# Designing a minibinder for a bacterial V-type ATPase subunit

A surface that mixes charged and greasy side chains poses an awkward problem. Lysine and arginine are costly to pull away from water, while alanine and aromatic rings offer useful contact only to a partner that fits them closely. This site on a bacterial V-type ATPase subunit had all of these side by side, and the binder was a helical protein of 81 residues. Nothing was tested at the bench: all structures and effects on binding came from a model.

Target sequence: MIFAAGGYAYPNAKVRALRSRRLTAQDRHFLLEARDFSSFLAYLVTTPYGRVLPDLEEEKTDPGMLERRLARSLMEDYAKVTRSLRGQREQELVLALFSRFESENLKVLLRAMFSGRGKQAVSHLLYPLGKLSALPWDDLWAYNNPAKIADLLIRNPFGQALKHAIPQFNVQGRLFPLEMALDLSCFQRLKQAISGLRSRSDRKAAKRILGPYVDILNISWVIRLKIHYGLSHEEIVNYSLPGGELLTLSHLHRLALAEDISSFLEQMPRSLQKEVGEVRDWEDFHTYLETWFLRLIARLFMGPPFHVGIEIAFLLEKEMELTSLITLLEAKAQGLSPRRTVKKLPRQFSGVAHV

Starting binder: MSVSDEELDRLVKELNSDGRVTREMVMEIINALMEGRVDEADELEEKYFAGISDEERLEILGEVIYKLGFEVYREIDRNAQ

Co-folded model of the target and the binder:
């Protein structure tokens, strides 16, 4: 009970040591400028990600298999961070954040069920969750019915979320209500995990990272629906994630009503406007939001230590590095030039200002 | 730098109920972390804290690092380049 500062000294040190295994500026430069896929892979093996990569002497390496292997690095870090935390409540915060990857695998399972595909056909899309996930995956894959899947998950918040969304799934004949219910469940669990922290300073530290994280996800959600689907104001409000710091539901609603990118930018919070104010294309928005968030993470690591926010910031930073690396891997597999690829990467990865 | 070996010895002895964990063992783990050798640090933890509860292990590591202070983090960050 007397563990406030001393309780985080070790997990903060552990996370800083894990963070030292991130790609260097030189690594990012060589990976971005690699002439072809083979050269990209040869260099990647020499980085800390080489720990999770197969022996590449063999010829045909499937890109999807590589992405799954790279994701193991993040899953291992979740396990290490969880094990370093003293309190069950602090562990629950990390497990709540980890549940987003469980949600992604459940979505792959639901999509496979809906399209009549077996697990083998979609295995390259699955995060390698490892032992940190307590979900009954073998049983889940054996049953191809959303109601039975919900029953198998009865002791997990996912089960209740699926049960509540099944009527809408049955009416619409679309997976969307189920998939959104899974994501909302993760963030409701995350919000509850923050509230469950006993220290006010820890709750505040967690909110200072996770609040802005939710904000950029909600902004991205509004933008995605503007680009790809006709937006319903009801859908934006109903499926916005809880726990944002900068944006209220009213603010998100006004953003959804904006007719063009100029009016959208005028309504952005001031803290974001410097970073996103020069965006000219909806499809470029996401990388500017990531750039902004990664800057916030960098400032946190330069600030006061000894709080759970350090662990959360590291895990999110690692996730974003992994996402950038996967984007680059796919670009190299497709033969895209570095110049075309740079626009899809946050500034911290590419070293280039967005244009 | 500002904390003596005797001070750390006393702290480790106070926290370690069976006396199996020494200051030298704890510092070996911390030095591995400061050099970015996370897997080695994990192996040393498993070796030196075998049979010791997670609560006691985390308390010992946490209190020693806290006593050493902010300098541990500066060293980790410097070695990470």
């Amino acid at each position: 009970m007397i563990f406030a500062a001393g309780g985080y000294a070790y997990p903060n040190a552990k996370v800083r040591a894990l963070r030292s295994r991130r790609l260097t500026a030189q690594d990012r430069h060589f990976l971005l400028e690699a002439r072809d896929f083979s050269s990209f892979l040869a260099y990647l093996v020499t980085t800390p990600y080489g720990r999770v990569l197969p022996d590449l002497e063999e010829e045909k390496t499937d890109p999807g298999m590589l992405e799954r292997r790279l994701a193991r690095s993040l899953m291992e870090d979740y396990a290490k961070v969880t094990r370093s935390l003293r309190g069950q409540r602090e562990q629950e915060l990390v497990l709540a954040l980890f549940s987003r990857f469980e949600s992604e695998n459940l979505k792959v399972l639901l999509r496979a069920m809906f399209s009549g595909r077996g697990k083998q056909a979609v295995s390259h899309l699955l995060y390698p969750l490892g032992k940190l996930s307590a979900l009954p995956w073998d049983d889940l894959w054996a049953y191809n019915n959303p109601a039975k899947i919900a029953d198998l998950l009865i002791r997990n918040p996912f089960g209740q979320a699926l049960k509540h969304a099944i009527p809408q799934f049955n009416v619409q004949g679309r997976l969307f209500p189920l998939e959104m219910a899974l994501d909302l469940s993760c963030f409701q669990r995350l919000k509850q995990a923050i509230s469950g922290l006993r220290s006010r300073s820890d709750r505040k530290a967690a909110k200072r990272i996770l609040g802005p994280y939710v904000d950029i996800l909600n902004i991205s959600w509004v933008i995605r629906l503007k680009i790809h689907y006709g937006l319903s104001h009801e859908e934006i409000v109903n499926y916005s994630l809880p726990g944002g710091e900068l944006l209220t539901l009213s603010h998100l609603h006004r953003l959804a009503l904006a007719e063009d990118i100029s009016s959208f930018l005028e309504q952005m919070p001031r803290s974001l406007q410097k970073e996103v104010g020069e965006v000219r294309d909806w499809e470029d928005f996401h990388t500017y939001l990531e750039t902004w968030f990664l800057r916030l993470i960098a400032r946190l690591f330069m600030g006061p230590p000894f709080h759970v926010g350090i662990e959360i910031a590291f895990l999110l930073e690692k996730e974003m590095e992994l996402t950038s690396l996967i984007t680059l891997l796919e670009a190299k597999a497709q033969g895209l030039s570095p110049r075309r690829t740079v626009k899809k990467l946050p500034r911290q990865f590419s070293g280039v200002a967005h244009v | 730098m500002s904390v003596s070996d005797e001070e750390l010895d006393r702290l480790v002895k106070e926290l370690n109920s069976d006396g199996r964990v020494t200051r030298e063992m704890v510092m070996e783990i911390i030095n591995a972390l400061m050099e970015g050798r996370v897997d080695e640090a994990d192996e040393l933890e498993e070796k030196y804290f075998a049979g010791i509860s997670d609560e006691e292990r985390l308390e010992i590591l946490g209190e020693v690092i806290y006593k050493l202070g902010f300098e541990v983090y500066r060293e980790i960050d410097r070695n990470a380049q």

At the start, binder residues D39 and D42 in helix 3 formed salt bridges within a basic patch made of the target's K14, R21, R51 and K80. The binder's L33, L58, L61 and I65 gathered around target Y10, while its helix 5 ran past target A13, R16 and F306.

A script chose the substitutions, all in the binder. Each round was compared with the parent, meaning the best design up to that point.

## Round 1: L58F and Y66Q

L58F with Y66Q underperformed the starting design in silico. Both positions lay in helix 4. Phenylalanine kept the leucine's contacts with target Y10, S84 and R86 and added L85. At position 66, tyrosine had touched target A5, G6 and F306, whereas glutamine reached only A5. Binder I65 also lost target A13. Neither substitution could be blamed individually, and the parent was kept.

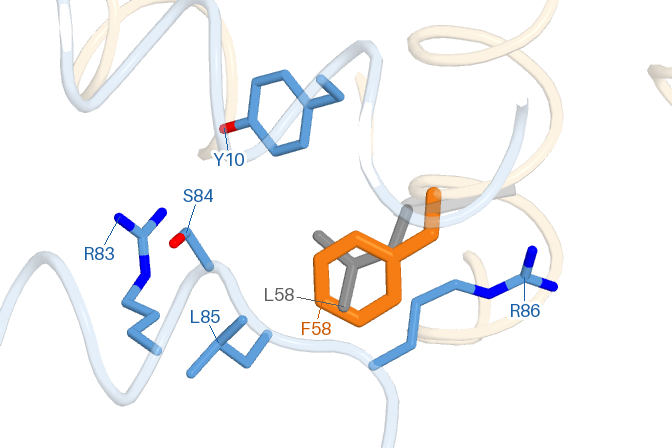
L58F near target Y10, S84, L85 and R86, with the old side chain in gray, the new one in orange and target residues in blue. Only one of the repeated predictions is pictured each time, with dashes for its possible hydrogen bonds; only those that persist from model to model count as bonds in the text.

## Round 2: L58F and Y66F

Pairing L58F with Y66F was computed to be unfavorable. F58 again added target L85, and F66 preserved the tyrosine's contacts, although binder L33 lost touch with target Y10. Since L58F underperformed with either partner, a rigid ring may fit there less well than leucine, but it was never tried alone.

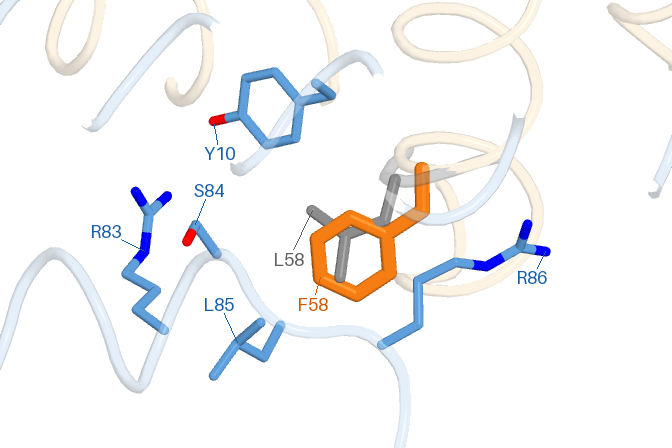
L58F beside target Y10 and the stretch from R83 to R86.

## Round 3: G36S and L58R

G36S and L58R together were expected to reduce affinity. Loop residue G36 had only grazed target A17 and S20, and serine made a hydrogen bond to S20. R58 kept the leucine's partners, added target L85 and hydrogen-bonded to the backbone of R83 and L85.

Binder Y73 gained packing against target A9, but L33 came away from target Y10 and A17. The new hydrogen bonds may not have repaid that loss, particularly with a positive charge placed close to target arginines.

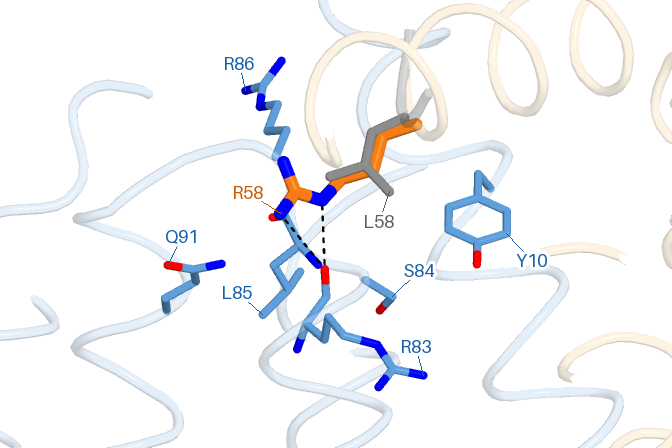
L58R among target Y10, R83, S84, L85 and R86.

## Round 4: R57E and I65V

The combination of R57E and I65V, both in helix 4, gave a predicted loss. R57 had brushed target Y10 and R83, and glutamate found no lasting partner. Valine, one carbon smaller than isoleucine, still met target A9 and Y10 but no longer reached A13. Binder I29 and L33 picked up target Y10 and A13, respectively, which apparently did not compensate.

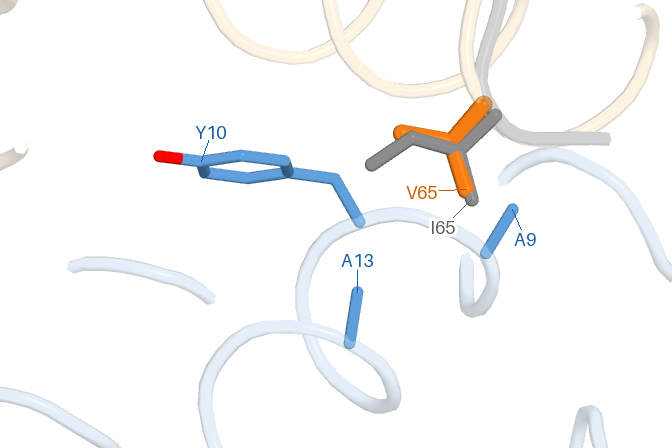
I65V facing target A9, Y10 and A13.

## Round 5: D42Q and Y73L

D42Q plus Y73L was predicted to destabilize the complex severely. Neutral glutamine gave up the aspartate's salt bridges to target K14 and K80. In helix 5, leucine retained target A13, R16, P305 and F306, but lost N12 and the tyrosine's hydrogen bond to the backbone of target A9. Binder L33 also left target Y10. Polar anchors had gone from separate helices at once, which plausibly explained the size of the drop.

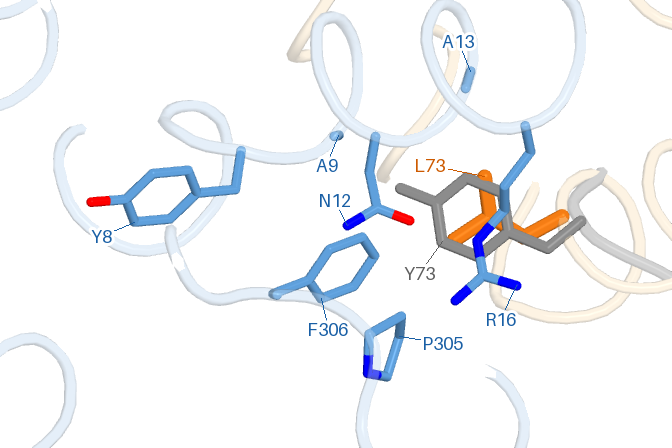
Y73L with target A9, N12, A13, R16, P305 and F306.

## Round 6: G62F and A80F

With G62F and A80F, the design underperformed by a wide margin in silico. Glycine in helix 4 had made only glancing contact with the target, whereas F62 lay against its G7, Y10, P11 and R86. In helix 5, F80 traded target S20 for R19 and R22.

Binder Y73 gained packing with target A9 but lost P305, while E45 and Y66 lost packing with target Y10 and F306, respectively. The bulky rings may have propped apart surfaces that small residues had allowed to meet.

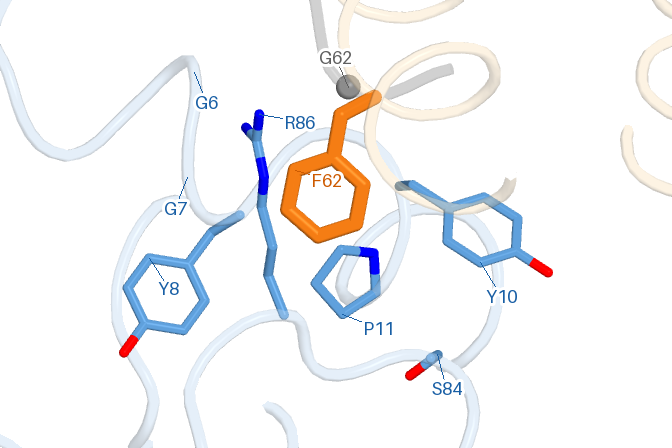
G62F near target G7, Y10, P11 and R86.

## Round 7: E59R and Y66E

E59R together with Y66E was expected to enhance affinity, and this design became the parent. Position 59 in helix 4 only skimmed target R86, before and after. E66 kept target A5 but lost G6 and F306, while binder I65 and Y73 lost target A13 and P305, respectively. The contacts did not explain the gain, though they showed that a ring at position 66 was dispensable in this background.

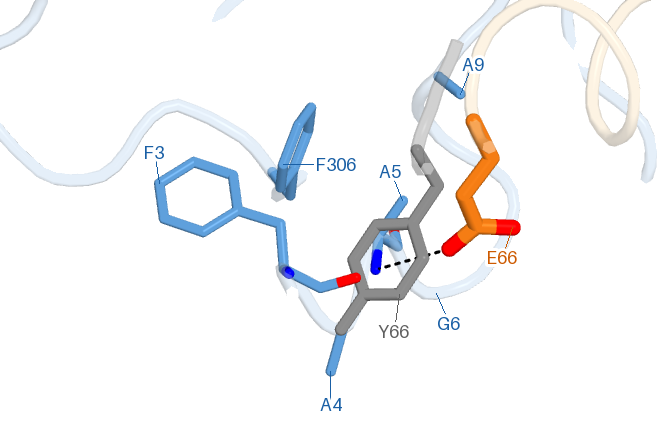
Y66E beside target A5, G6 and F306.

## Round 8: E66F and Q81L

E66F and Q81L were jointly computed to be unfavorable. Phenylalanine restored the contact with target F306, and binder Y73 regained target P305, although L33 lost target K14. At the binder's tail, position 81 exchanged a faint contact with target T24 for one with R22. Recovering aromatic packing was not enough, and E66 stayed.

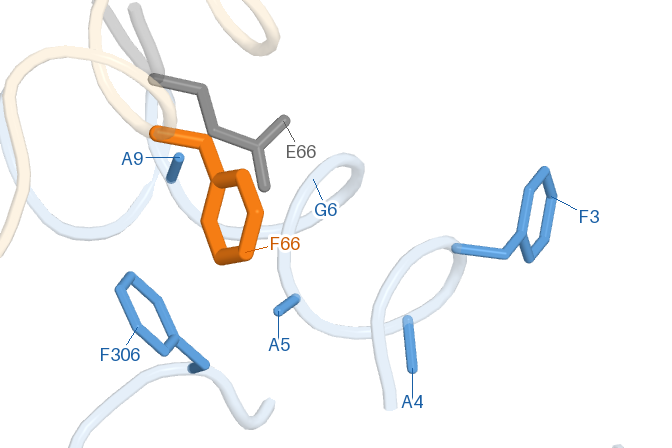
E66F with target A5, A9 and F306.

## Round 9: I65V and Y73R

A predicted loss followed I65V and Y73R. Valine kept the parent's contacts with target A9 and Y10. Arginine held only target F306, abandoning N12, A13, R16 and the hydrogen bond to the A9 backbone. The binder shifted position, its R57 finding the backbone of target R83 and its A80 leaving target S20.

Like leucine earlier, arginine failed to reproduce the tyrosine's combination of a flat ring and a well-placed hydroxyl, making it the likelier cause.

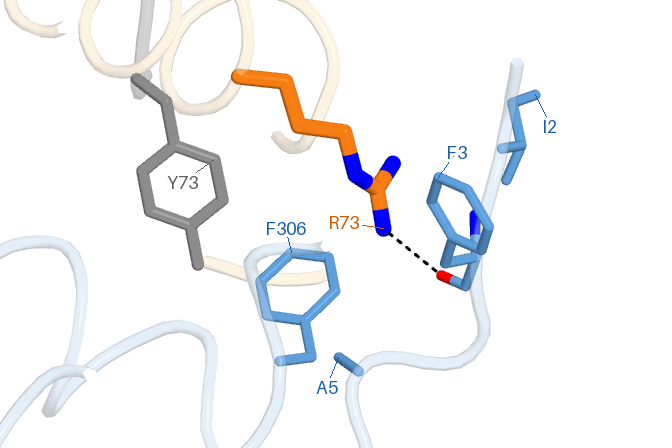
Y73R near target I2, F3, A5 and F306, with the old binder laid onto the new pose.

## Round 10: D39P and I65R

D39P with I65R was expected to reduce affinity sharply. The model could no longer place the binder reliably, so only the old contacts offered clues. Proline removed the charge that had paired with target R21, R51 and K80, and may have disturbed helix 3. Arginine put a long, charged side chain where isoleucine had met target A9 and Y10. Either could have been damaging.

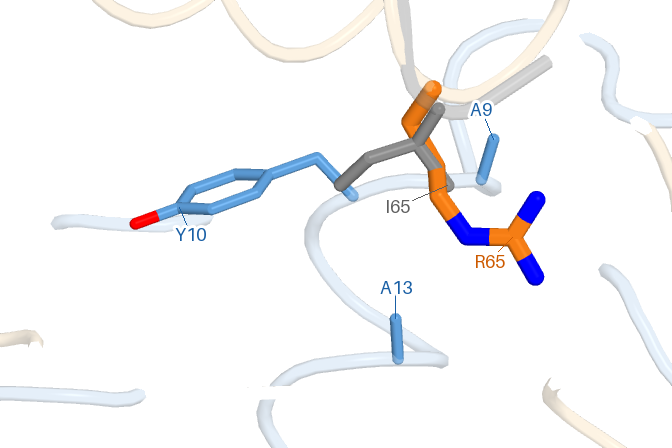
I65R with target A9, Y10 and A13.

## Round 11: L61V and I76M

The L61V and I76M variant underperformed the parent in silico. V61 in helix 4 still touched target Y10, although valine is shorter than leucine and less suited to helices. M76 in helix 5 kept target A13 and R16 but lost A17. Both substitutions preserved hydrophobicity, suggesting that shape also mattered.

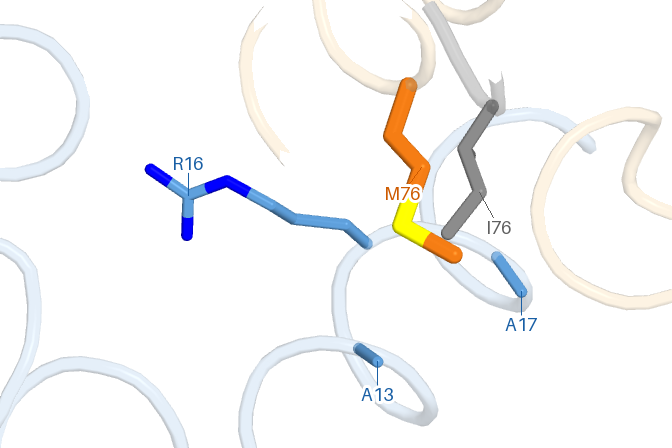
I76M against target A13, R16 and A17.

## Round 12: E46D and Q81R

E46D and Q81R were predicted to stabilize the complex, and both were carried forward. E46 in helix 3 had lacked a consistent partner, but the shorter aspartate formed a salt bridge with target R83. R81 gave up the glutamine's faint contact with target T24.

Elsewhere, binder E66 gained contact with target I2 and A9, plus a backbone-to-backbone hydrogen bond with I2, while L33 lost target K14. The salt bridge was an attractive explanation, though E46D was not tested alone.

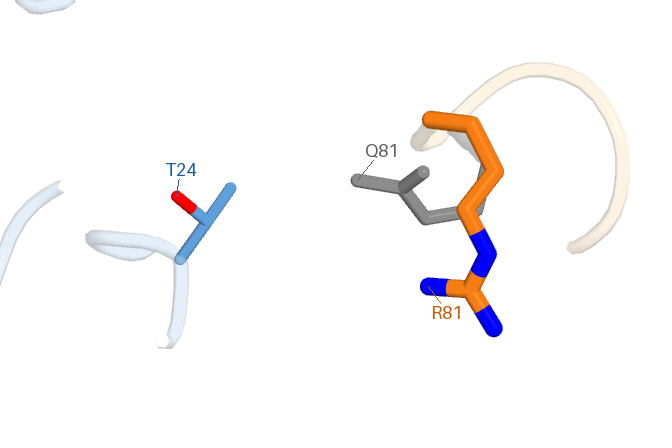
Q81R and target T24.

## Round 13: V38R and D42V

V38R combined with D42V produced a large predicted loss, leaving no dependable bound structure. In the parent, V38 in helix 3 had nestled against target A17, L18 and K80, and D42 had paired with target K14 and K80. Adding a positive charge while removing a negative one probably spoiled the match to this basic patch.

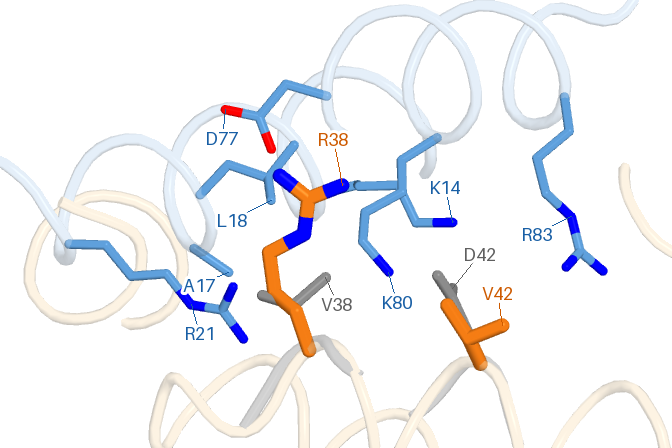
V38R and D42V near target K14, A17, L18 and K80, with the variant laid onto the earlier design's pose.

## Round 14: L33V and A80V

L33V and A80V were computed to be unfavorable as a pair. In helix 2, V33 added target A13 and K14 to the leucine's contact with Y10, while V80 loosened the alanine's contact with target S20. Binder I29 and E45 gained packing against target Y10, and L58 against P11.

However, salt bridges vanished between binder D39 and target R21, and between binder E45 and target R83. Those losses may have outweighed both the extra packing and the end of a like-charge encounter between binder R57 and target R83.

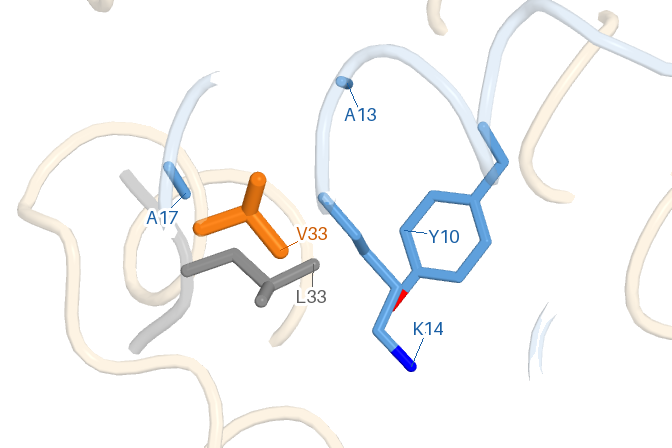
L33V beside target Y10, A13, K14 and A17.

## What the predictions favor

The best design came from round 12 and carried E46D, E59R, Y66E and Q81R. It outperformed the start in silico, with a confidently predicted interface.

Final binder: MSVSDEELDRLVKELNSDGRVTREMVMEIINALMEGRVDEADELEDKYFAGISDEERLRILGEVIEKLGFEVYREIDRNAR

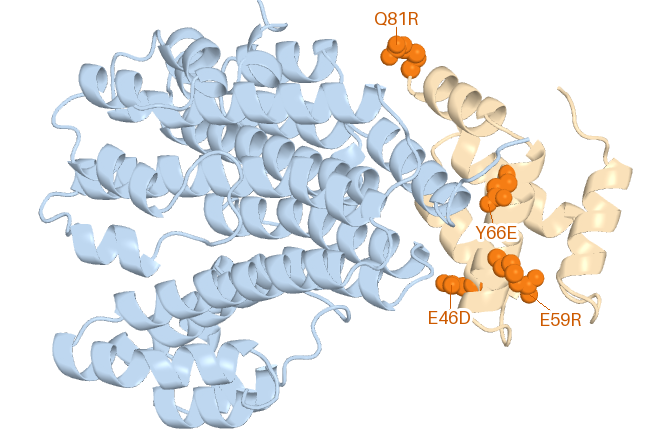
The whole final complex, with the target in pale blue, the binder in pale orange and side chains that differ from the start as orange spheres.

Because substitutions came in pairs, individual preferences remain inferences. The predictions favor an acidic helix 3, with binder D39, D42, E45 and D46 facing target K14, R21, R51, K80 and R83. Binder D77 adds a salt bridge to target R16.

They also favor closely fitted aliphatic side chains: binder L33, L58, L61 and I65 around target Y10, and V38 and I76 by target A17. Position 73 appears to need tyrosine for both packing and its hydrogen bond to the target A9 backbone, while position 66 can do without a ring.

The changes to avoid are removing the charge at binder positions 39 or 42, putting arginine into the hydrophobic contacts, shortening their side chains to valine, and adding bulk at positions 62 and 80. A variant that touched more of this target was often still predicted to bind less well.